# Mutations in a nanobody against an archaeal Lrp/AsnC family transcriptional regulator

The target is an Lrp/AsnC family transcriptional regulator from Archaea, possibly a single domain of it; the binder is a nanobody.

Target sequence: MARGFVLIDVEPGKEMEAFRGFKRVKGVVEATPLLGDIDFLLIVEAETANDIAKIVINHIRKVVGVVSTKTLVEDEFLKHFEDLI

Starting nanobody sequence: QVQLQQSGGGLVQAGGSLRLSCAASGRTSSIIAVGWFRQAPGKEREFVGGIFWSDGTTTYADSVRGRFTISRDDAKATVYLQMNSLKPEDTAVYYCATLLILTVGLLRQLYLIWGQGTQVTVSS

The predicted pose of the binder on its target:
Amino acid sequence: MARGFVLIDVEPGKEMEAFRGFKRVKGVVEATPLLGDIDFLLIVEAETANDIAKIVINHIRKVVGVVSTKTLVEDEFLKHFEDLI
Amino acid sequence: QVQLQQSGGGLVQAGGSLRLSCAASGRTSSIIAVGWFRQAPGKEREFVGGIFWSDGTTTYADSVRGRFTISRDDAKATVYLQMNSLKPEDTAVYYCATLLILTVGLLRQLYLIWGQGTQVTVSS
Repeated sequence: MARGFVLIDVEPGKEMEAFRGFKRVKGVVEATPLLGDIDFLLIVEAETANDIAKIVINHIRKVVGVVSTKTLVEDEFLKHFEDLI
Repeated sequence: QVQLQQSGGGLVQAGGSLRLSCAASGRTSSIIAVGWFRQAPGKEREFVGGIFWSDGTTTYADSVRGRFTISRDDAKATVYLQMNSLKPEDTAVYYCATLLILTVGLLRQLYLIWGQGTQVTVSS
């Protein structure tokens, strides 16, 4: 089991539509709207890190309004969380 | 408002041990992760190790793996860094950093809060 953190920017005005879209993606266990430069933090769980990448590319990036994504797997997140803000 | 108080540093001979503490006070619900970082004079700050709050999963930099251990006390909102088999190259100012989500109105906001830093000096 692997865990990933996906930082997402969404087109202004499509935040609620995107939020509902994220909730429908299998493997997304948490979707948290944020203030500031990043619009959402998603927590994604899957069997492997490669499976997390597939979820991001094939499903999360396809949600209406998504402009960009940045994915950090669990240990990368811990090593780099100072750089997120 | 959340504040971090660090303690536990000092001077120790090579091969010795120290335990650093990082205590959070204030509105401490929604801690995501706590990380330990260090910065030696003239060098960039580097990651030492970190812990996820939800399940206690830890990760360490290669340079300290096997020698340093992170633990936590949920009730006190406190994280510890146990440093064993210390070497002169471990000499640095050690910082804890806490990543939180706090609710502001209807939206959540991601915060990164740094402790004040603790000097660790390892003599040969």

Every structure and every ranking below is a prediction model's opinion of the interface, not a laboratory measurement.

## A33V

The first trial changes A33, in the binder's CDR1, to valine. It ranks far better than the starting design and becomes the parent. The alanine only grazes L78 and F81 on the target's helix, whereas V33 sits firmly against F77, L78 and F81. The neighboring binder residue I32 also gains contact with F77, while I101 in CDR3 loosens from the target's T32. The likely reason is size: two extra methyl groups fill greasy space that alanine leaves open.

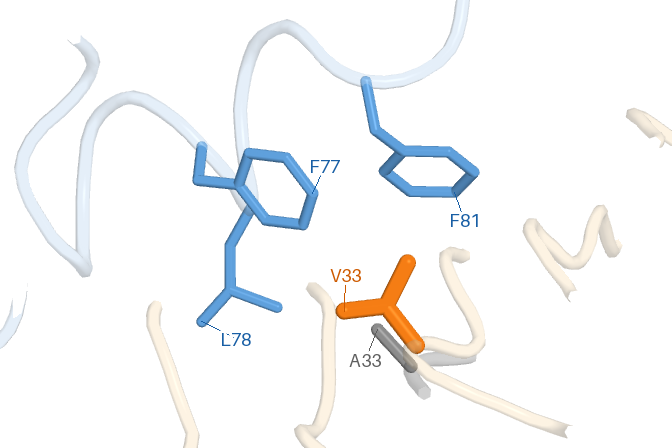
Close-up of A33V with target residues F77, L78 and F81; the old side chain is gray, the new one orange and the target's residues blue. Here and below, any dashes link polar atoms that lie close in one sampled model; some don't hold up in repeat predictions, and the text doesn't count them.

## T57K/A97L

This trial joins a CDR2 mutation, T57K, to a CDR3 mutation, A97L. The pair ranks far worse than the parent, which stays in place. On paper the contacts look richer. K57 keeps T57's contact with the target's E74 and adds a salt bridge to it, and L97 reaches E82 as well as the F81 that A97 already touches. The one listed loss is I32's contact with F77. These contacts do not explain so large a drop, and the trial cannot say which mutation is responsible.

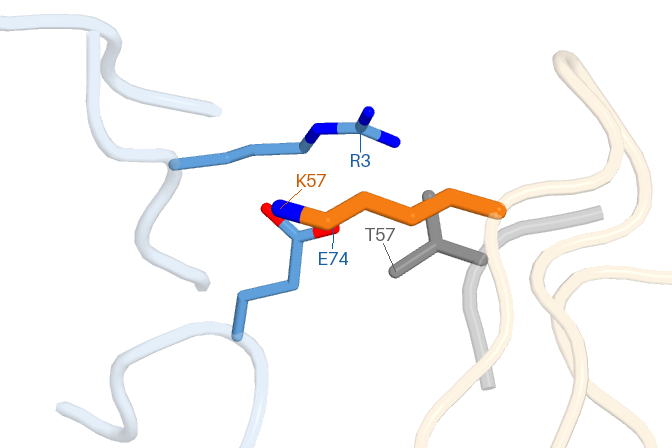
Close-up of T57K with target residues R3 and E74.

## T57R/I101F

Here T57 becomes arginine and I101, in CDR3, becomes phenylalanine. The double mutant ranks better than the parent and replaces it. R57 keeps the contact with the target's E74 and forms salt bridges with E74 and D75, a sensible match of positive charge to an acidic patch. F101 settles against T32, L34 and L41, where isoleucine has only marginal contact with T32 and L34. Both changes look favorable, but the gain belongs to the pair.

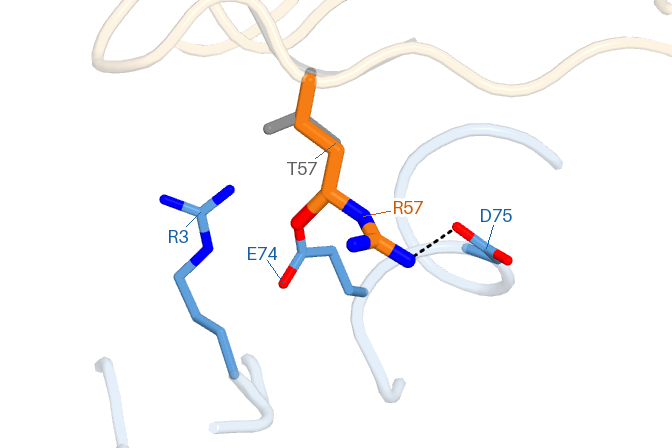
Close-up of T57R with target residues R3, E74 and D75.

## F101Q

The new phenylalanine is now tested alone, as F101Q. The mutation ranks far worse, so F101 stays. Q101 leaves T32, L34 and L41 and instead touches the target's E30, with a hydrogen bond to it. Around it, the binder's R108 gains a salt bridge with E30, but V104 and L107 lose their contacts with L35, and L107 also leaves P33. The probable reason is polarity: new polar contacts do not make up for the greasy ones given up.

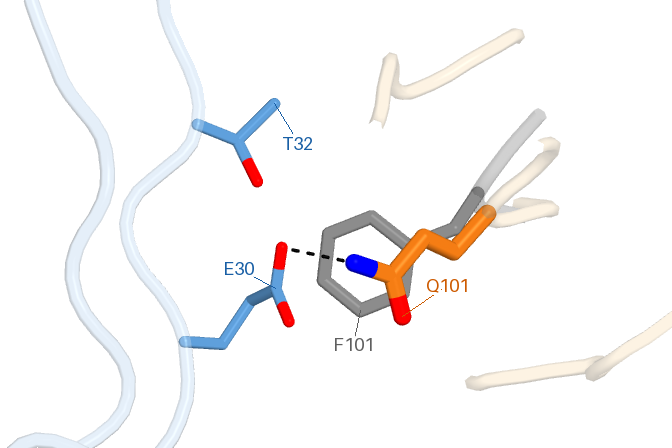
Close-up of F101Q, with the old binder laid onto the new pose, showing target residues E30 and T32.

## G35L/Q109D

Two mutations arrive together: G35L in CDR1 and Q109D in CDR3. The result ranks far worse than the parent, and the model no longer places the binder with any certainty. In the parent, G35 lies at the edge of the target's F81 and Q109 at the edge of L35, so neither gives up a major contact. A leucine is much bulkier than a glycine and may not fit, but Q109D also adds a charge, and the two effects cannot be separated.

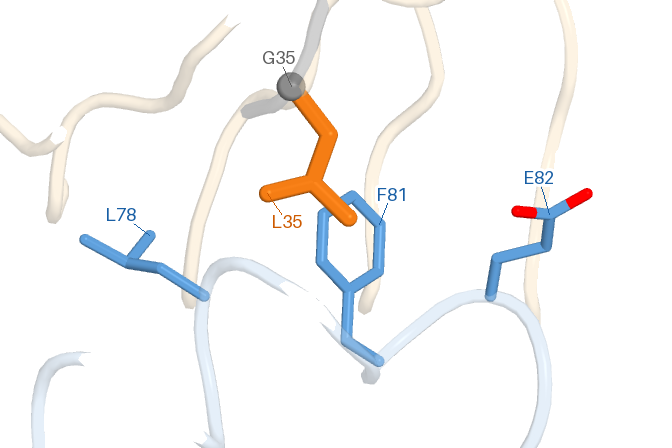
Close-up of G35L, with the variant laid onto the earlier design's pose, showing target residues L78, F81 and E82.

## L102E/Y111A

Both mutations in this trial, L102E and Y111A, fall in CDR3. Together they rank better than the parent and are carried forward. Neither position does much at the interface: residue 102 has no lasting contact with the target before or after, and residue 111 only brushes I85 in both forms. Nearby, L112 gains contact with I85, while L99 loses it and R108 moves off T32. The binder's R65 also comes near the target's K79, a pairing of like charges. The contacts do not account for the improvement, nor show which mutation brings it.

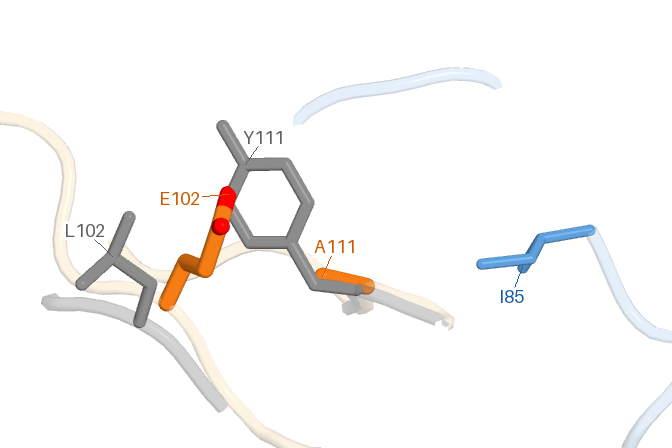
Close-up of Y111A and L102E with target residue I85.

## V34I/T58K

V34I in CDR1 and T58K in CDR2 are tried as a pair. They rank about the same as the parent, which is kept. Residue 34 stays at the margin of the target's F81, and residue 58 at the margin of D75 and L78, whichever side chain is present. Lysine could in principle pair with D75, yet no salt bridge appears. Positions with so little contact plausibly have little influence.

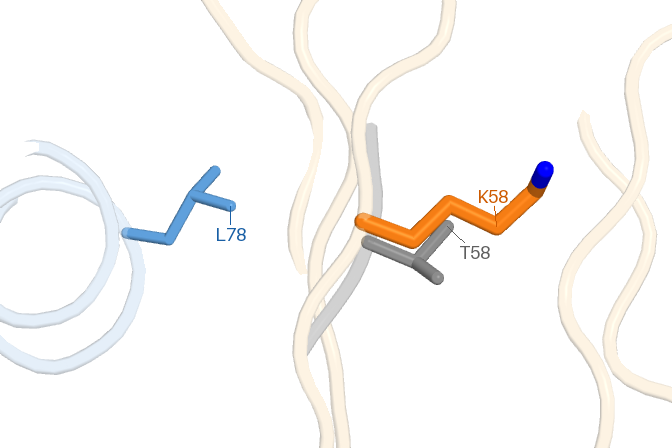
Close-up of T58K with target residue L78.

## V33L/D55T

Now V33 becomes leucine and D55, in CDR2, becomes threonine. This combination ranks far worse, and the parent stands. L33 keeps all three of valine's target contacts, F77, L78 and F81. T55 gives up the salt bridge between D55 and the target's R3, though it also removes an acid from the neighborhood of E74. Elsewhere I32 loses F77, F52 loses R3 and A97 loses F81. Leucine's extra bulk may disturb a close fit, but the loss of charge at position 55 is an equally open explanation.

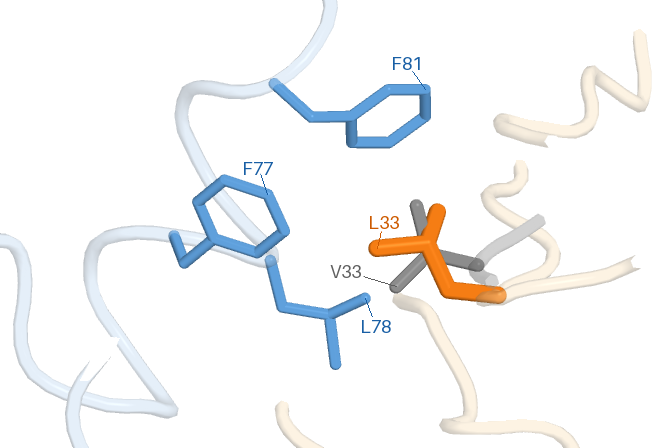
Close-up of V33L with target residues F77, L78 and F81.

## L99W/F101I

In CDR3, L99 becomes tryptophan and F101 returns to the isoleucine of the starting design. The pair ranks far worse than the parent and is dropped. W99 gathers contacts, adding the target's L7, L41, L84 and I85 to F77 and F81. I101 keeps T32 and L41 but loses L34, while V104 leaves L35 and L112 leaves I85. More contacts at one position evidently do not guarantee a better ranking. The bulk of tryptophan may push its neighbors out of place, though the reversal at 101 could contribute.

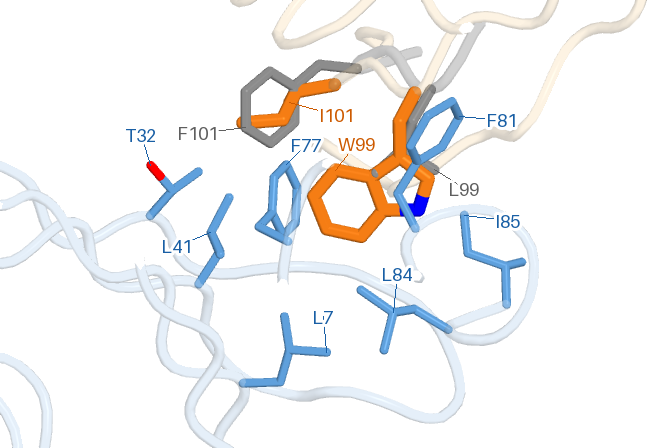
Close-up of L99W and F101I with target residues L7, T32, L41, F77, F81, L84 and I85.

## G50A/L107V

This trial pairs G50A, in CDR2, with L107V, in CDR3. The outcome ranks far worse than the parent, and the predicted placement becomes unreliable. G50 lies just within reach of the target's L78, while L107 makes a real contact with L35. Both mutations are small: one adds a methyl group, the other trims a greasy side chain. Either could upset a tight fit, and nothing here tells them apart.

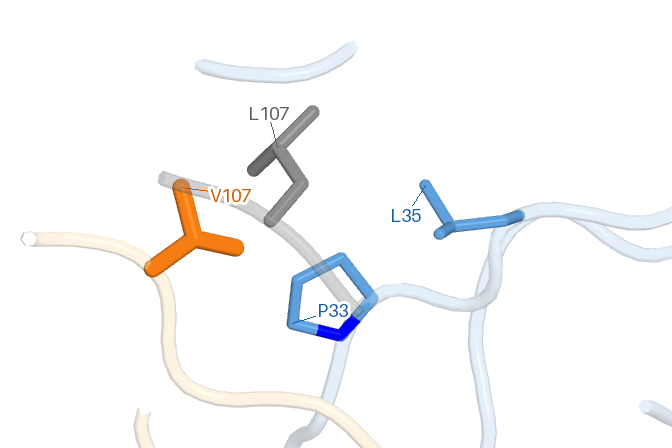
Close-up of L107V with target residues P33 and L35.

## L112D

L112, near the end of CDR3, is replaced by aspartate. This single mutation ranks far worse, leaving the parent unchanged. The leucine touches the target's F81, E82 and I85; D112 holds on only to I85. L110 also loses I85, although T59 gains a hydrogen bond to D75. The likely fault is charge: an acid suits neither a greasy surface nor the neighborhood of the acidic E82.

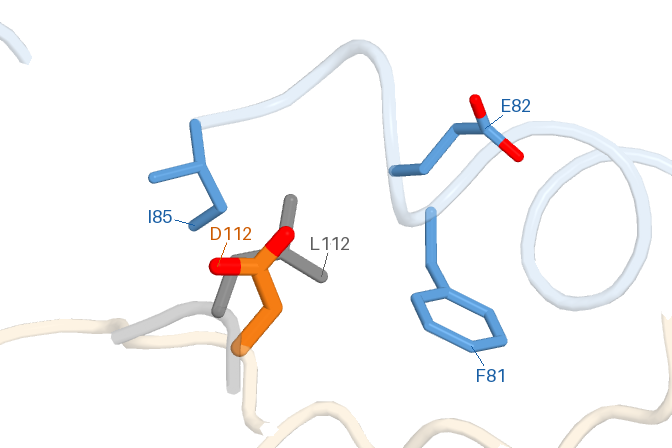
Close-up of L112D with target residues F81, E82 and I85.

## F52L

In CDR2, F52 gives way to leucine. The mutation ranks far worse than the parent, so the phenylalanine is retained. F52 spans five target residues, R3, F5, E74, F77 and L78, but L52 reaches only E74 and L78. R57 picks up a salt bridge with D75, which does not compensate. Leucine is still greasy, so the loss probably reflects its smaller size and missing aromatic ring.

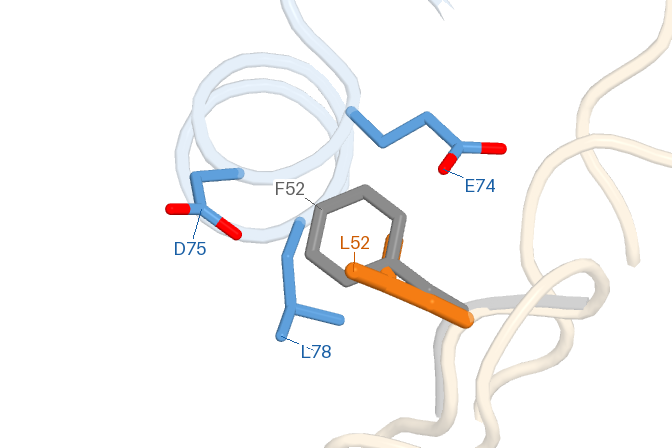
Close-up of F52L, with the old binder laid onto the new pose, showing target residues E74, D75 and L78.

## D55K/T58V

D55K reverses a charge in CDR2, and T58V comes with it. The double mutant ranks about the same as the parent, and nothing is carried forward. D55 has a salt bridge with the target's R3 but also lies near the like-charged E74. K55 now sits against R3, another positive charge, while forming a salt bridge with the target's E45. One charge pairing may simply stand in for another. V58 remains as peripheral as T58.

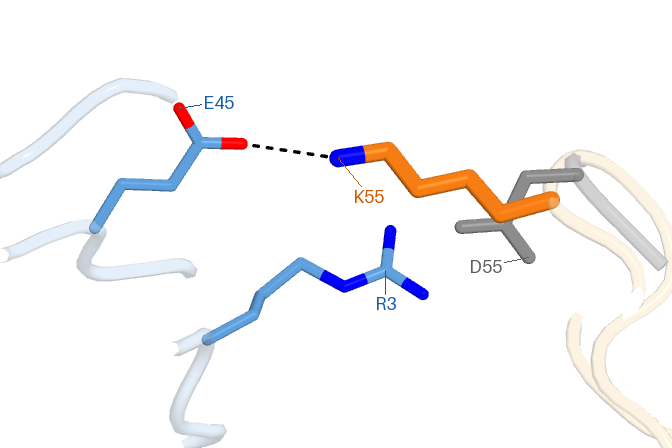
Close-up of D55K with target residues R3 and E45.

## G50R/L107I

Positions 50 and 107 change together again, this time to arginine and isoleucine. The pair ranks far worse than the parent, once more without a dependable placement. Arginine is far larger than the glycine it replaces beside L78, and lack of room is a reasonable suspicion. Isoleucine is close to leucine in size and greasiness but differs in shape, so L107I cannot be cleared of blame.

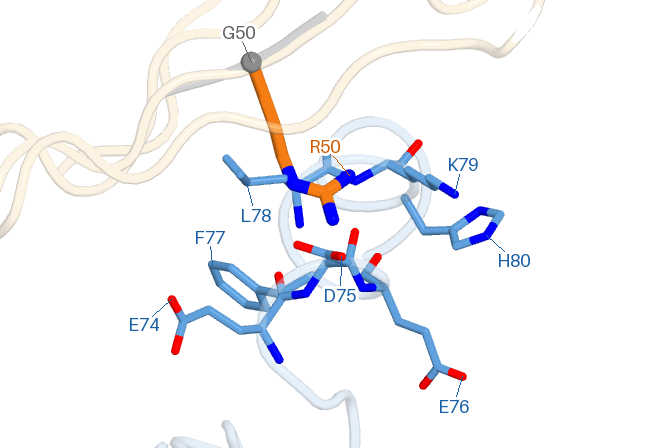
Close-up of G50R, with the variant laid onto the earlier design's pose, showing target residues E74, D75, E76, F77, L78, K79 and H80.

## L112F

Position 112 is tested alone again, with phenylalanine in place of leucine. It ranks far worse, and the parent keeps L112. F112 touches the same target residues as before, F81, E82 and I85, and R108 even gains T32. The contacts therefore do not explain the drop. Since the chemistry stays greasy, the larger ring may be too big for the space.

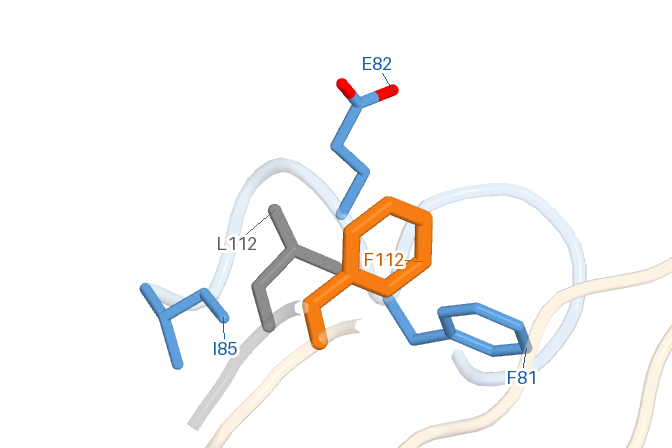
Close-up of L112F with target residues F81, E82 and I85.

## F52T/L107N

F52T in CDR2 is combined with L107N in CDR3. The pair ranks worse than the parent, which remains. T52 keeps E74 and L78 but loses the target's R3, F5 and F77, while N107 still touches L35. Both mutations replace a greasy side chain with a smaller or more polar one. The contacts lost at position 52 offer the clearer explanation, but N107 may share in it.

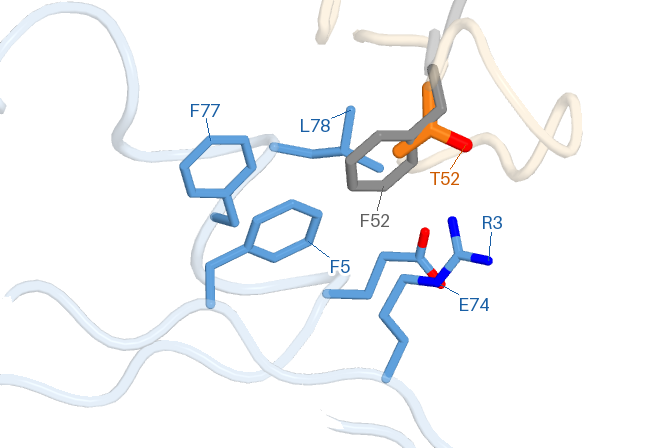
Close-up of F52T with target residues R3, F5, E74, F77 and L78.

## F52Y/R108A

F52 becomes tyrosine, and R108 in CDR3 becomes alanine. The trial ranks far worse than the parent, with no placement the model trusts. Tyrosine keeps the aromatic ring but adds a hydroxyl group, which may sit poorly among F5, F77 and L78. In the parent, R108 uses its backbone to hydrogen-bond with the target's L35, a bond that alanine could still make in principle. The cause stays unresolved.

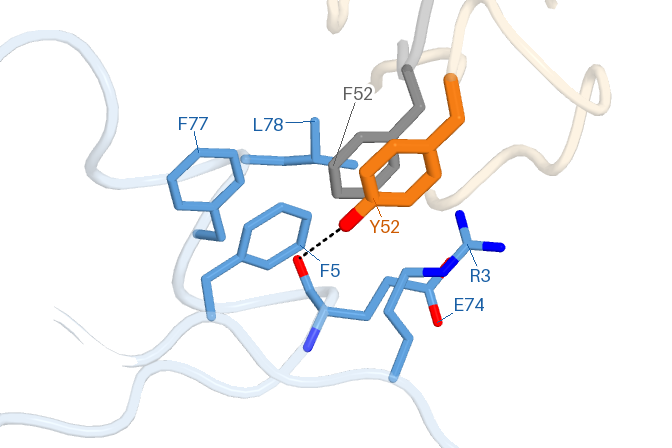
Close-up of F52Y with target residues R3, F5, E74, F77 and L78.

## T59K/L110F

This trial combines T59K in CDR2 with L110F in CDR3. It ranks far worse than the parent, and the binder's position becomes uncertain. T59 touches the target's L78 and K79, so a lysine there would bring a second positive charge close to K79. L110 contacts L34 and I85, where phenylalanine may be too large. Either effect could be at work.

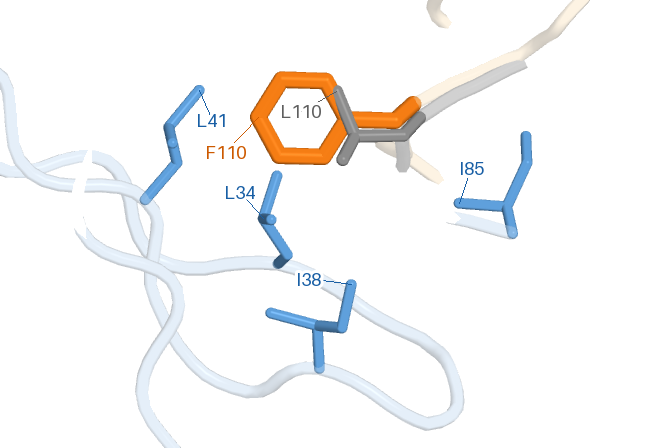
Close-up of L110F, with the variant laid onto the earlier design's pose, showing target residues L34, I38, L41 and I85.

## The best design

The best design overall is the parent formed by L102E/Y111A. It carries A33V, T57R, I101F, L102E and Y111A, and it ranks far better than the starting design, with a predicted interface the model holds with confidence.

Final nanobody sequence: QVQLQQSGGGLVQAGGSLRLSCAASGRTSSIIVVGWFRQAPGKEREFVGGIFWSDGRTTYADSVRGRFTISRDDAKATVYLQMNSLKPEDTAVYYCATLLFETVGLLRQLALIWGQGTQVTVSS

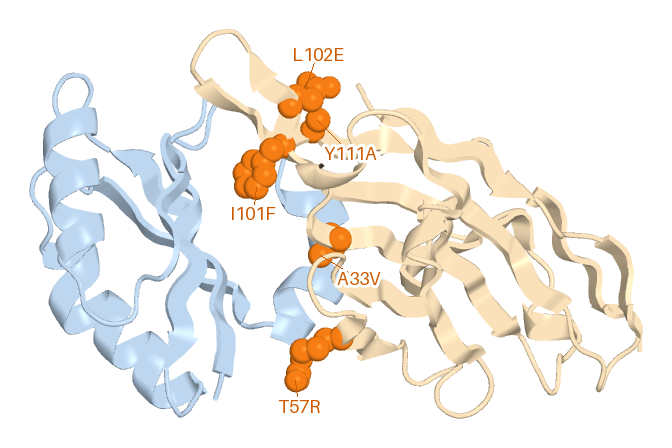
The whole final complex, with the target pale blue, the binder pale orange and the side chains that differ from the start shown as orange spheres.

## What this target wants from a binder

The predictions favor a greasy, closely fitted binder surface against the target's F77, L78, F81 and I85. At binder position 33, valine clearly improves on alanine; leucine is doubtful, having been tried only alongside D55T. Position 52 favors phenylalanine: leucine fails alone, and threonine and tyrosine fail in pairs. Position 112 favors leucine, since both a charged and a larger replacement fail alone.

Against the target's T32, L34 and L41, position 101 favors a large greasy side chain. Phenylalanine arrives in a successful pair, and glutamine in its place fails alone. Leucine at 107, facing L35, is best left as it is, though each replacement came with another mutation.

Near the acidic E74 and D75, arginine at position 57 looks suitable, but its benefit is not isolated from I101F. At position 55, charge seems negotiable, as lysine is tolerated alongside T58V. Positions 34 and 58 appear permissive for the changes tried.

The predictions advise against filling the glycines at 35 and 50, although both were changed only in pairs. They also caution against counting contacts as proof of progress: L99W/F101I and L112F keep or add many and still rank far worse.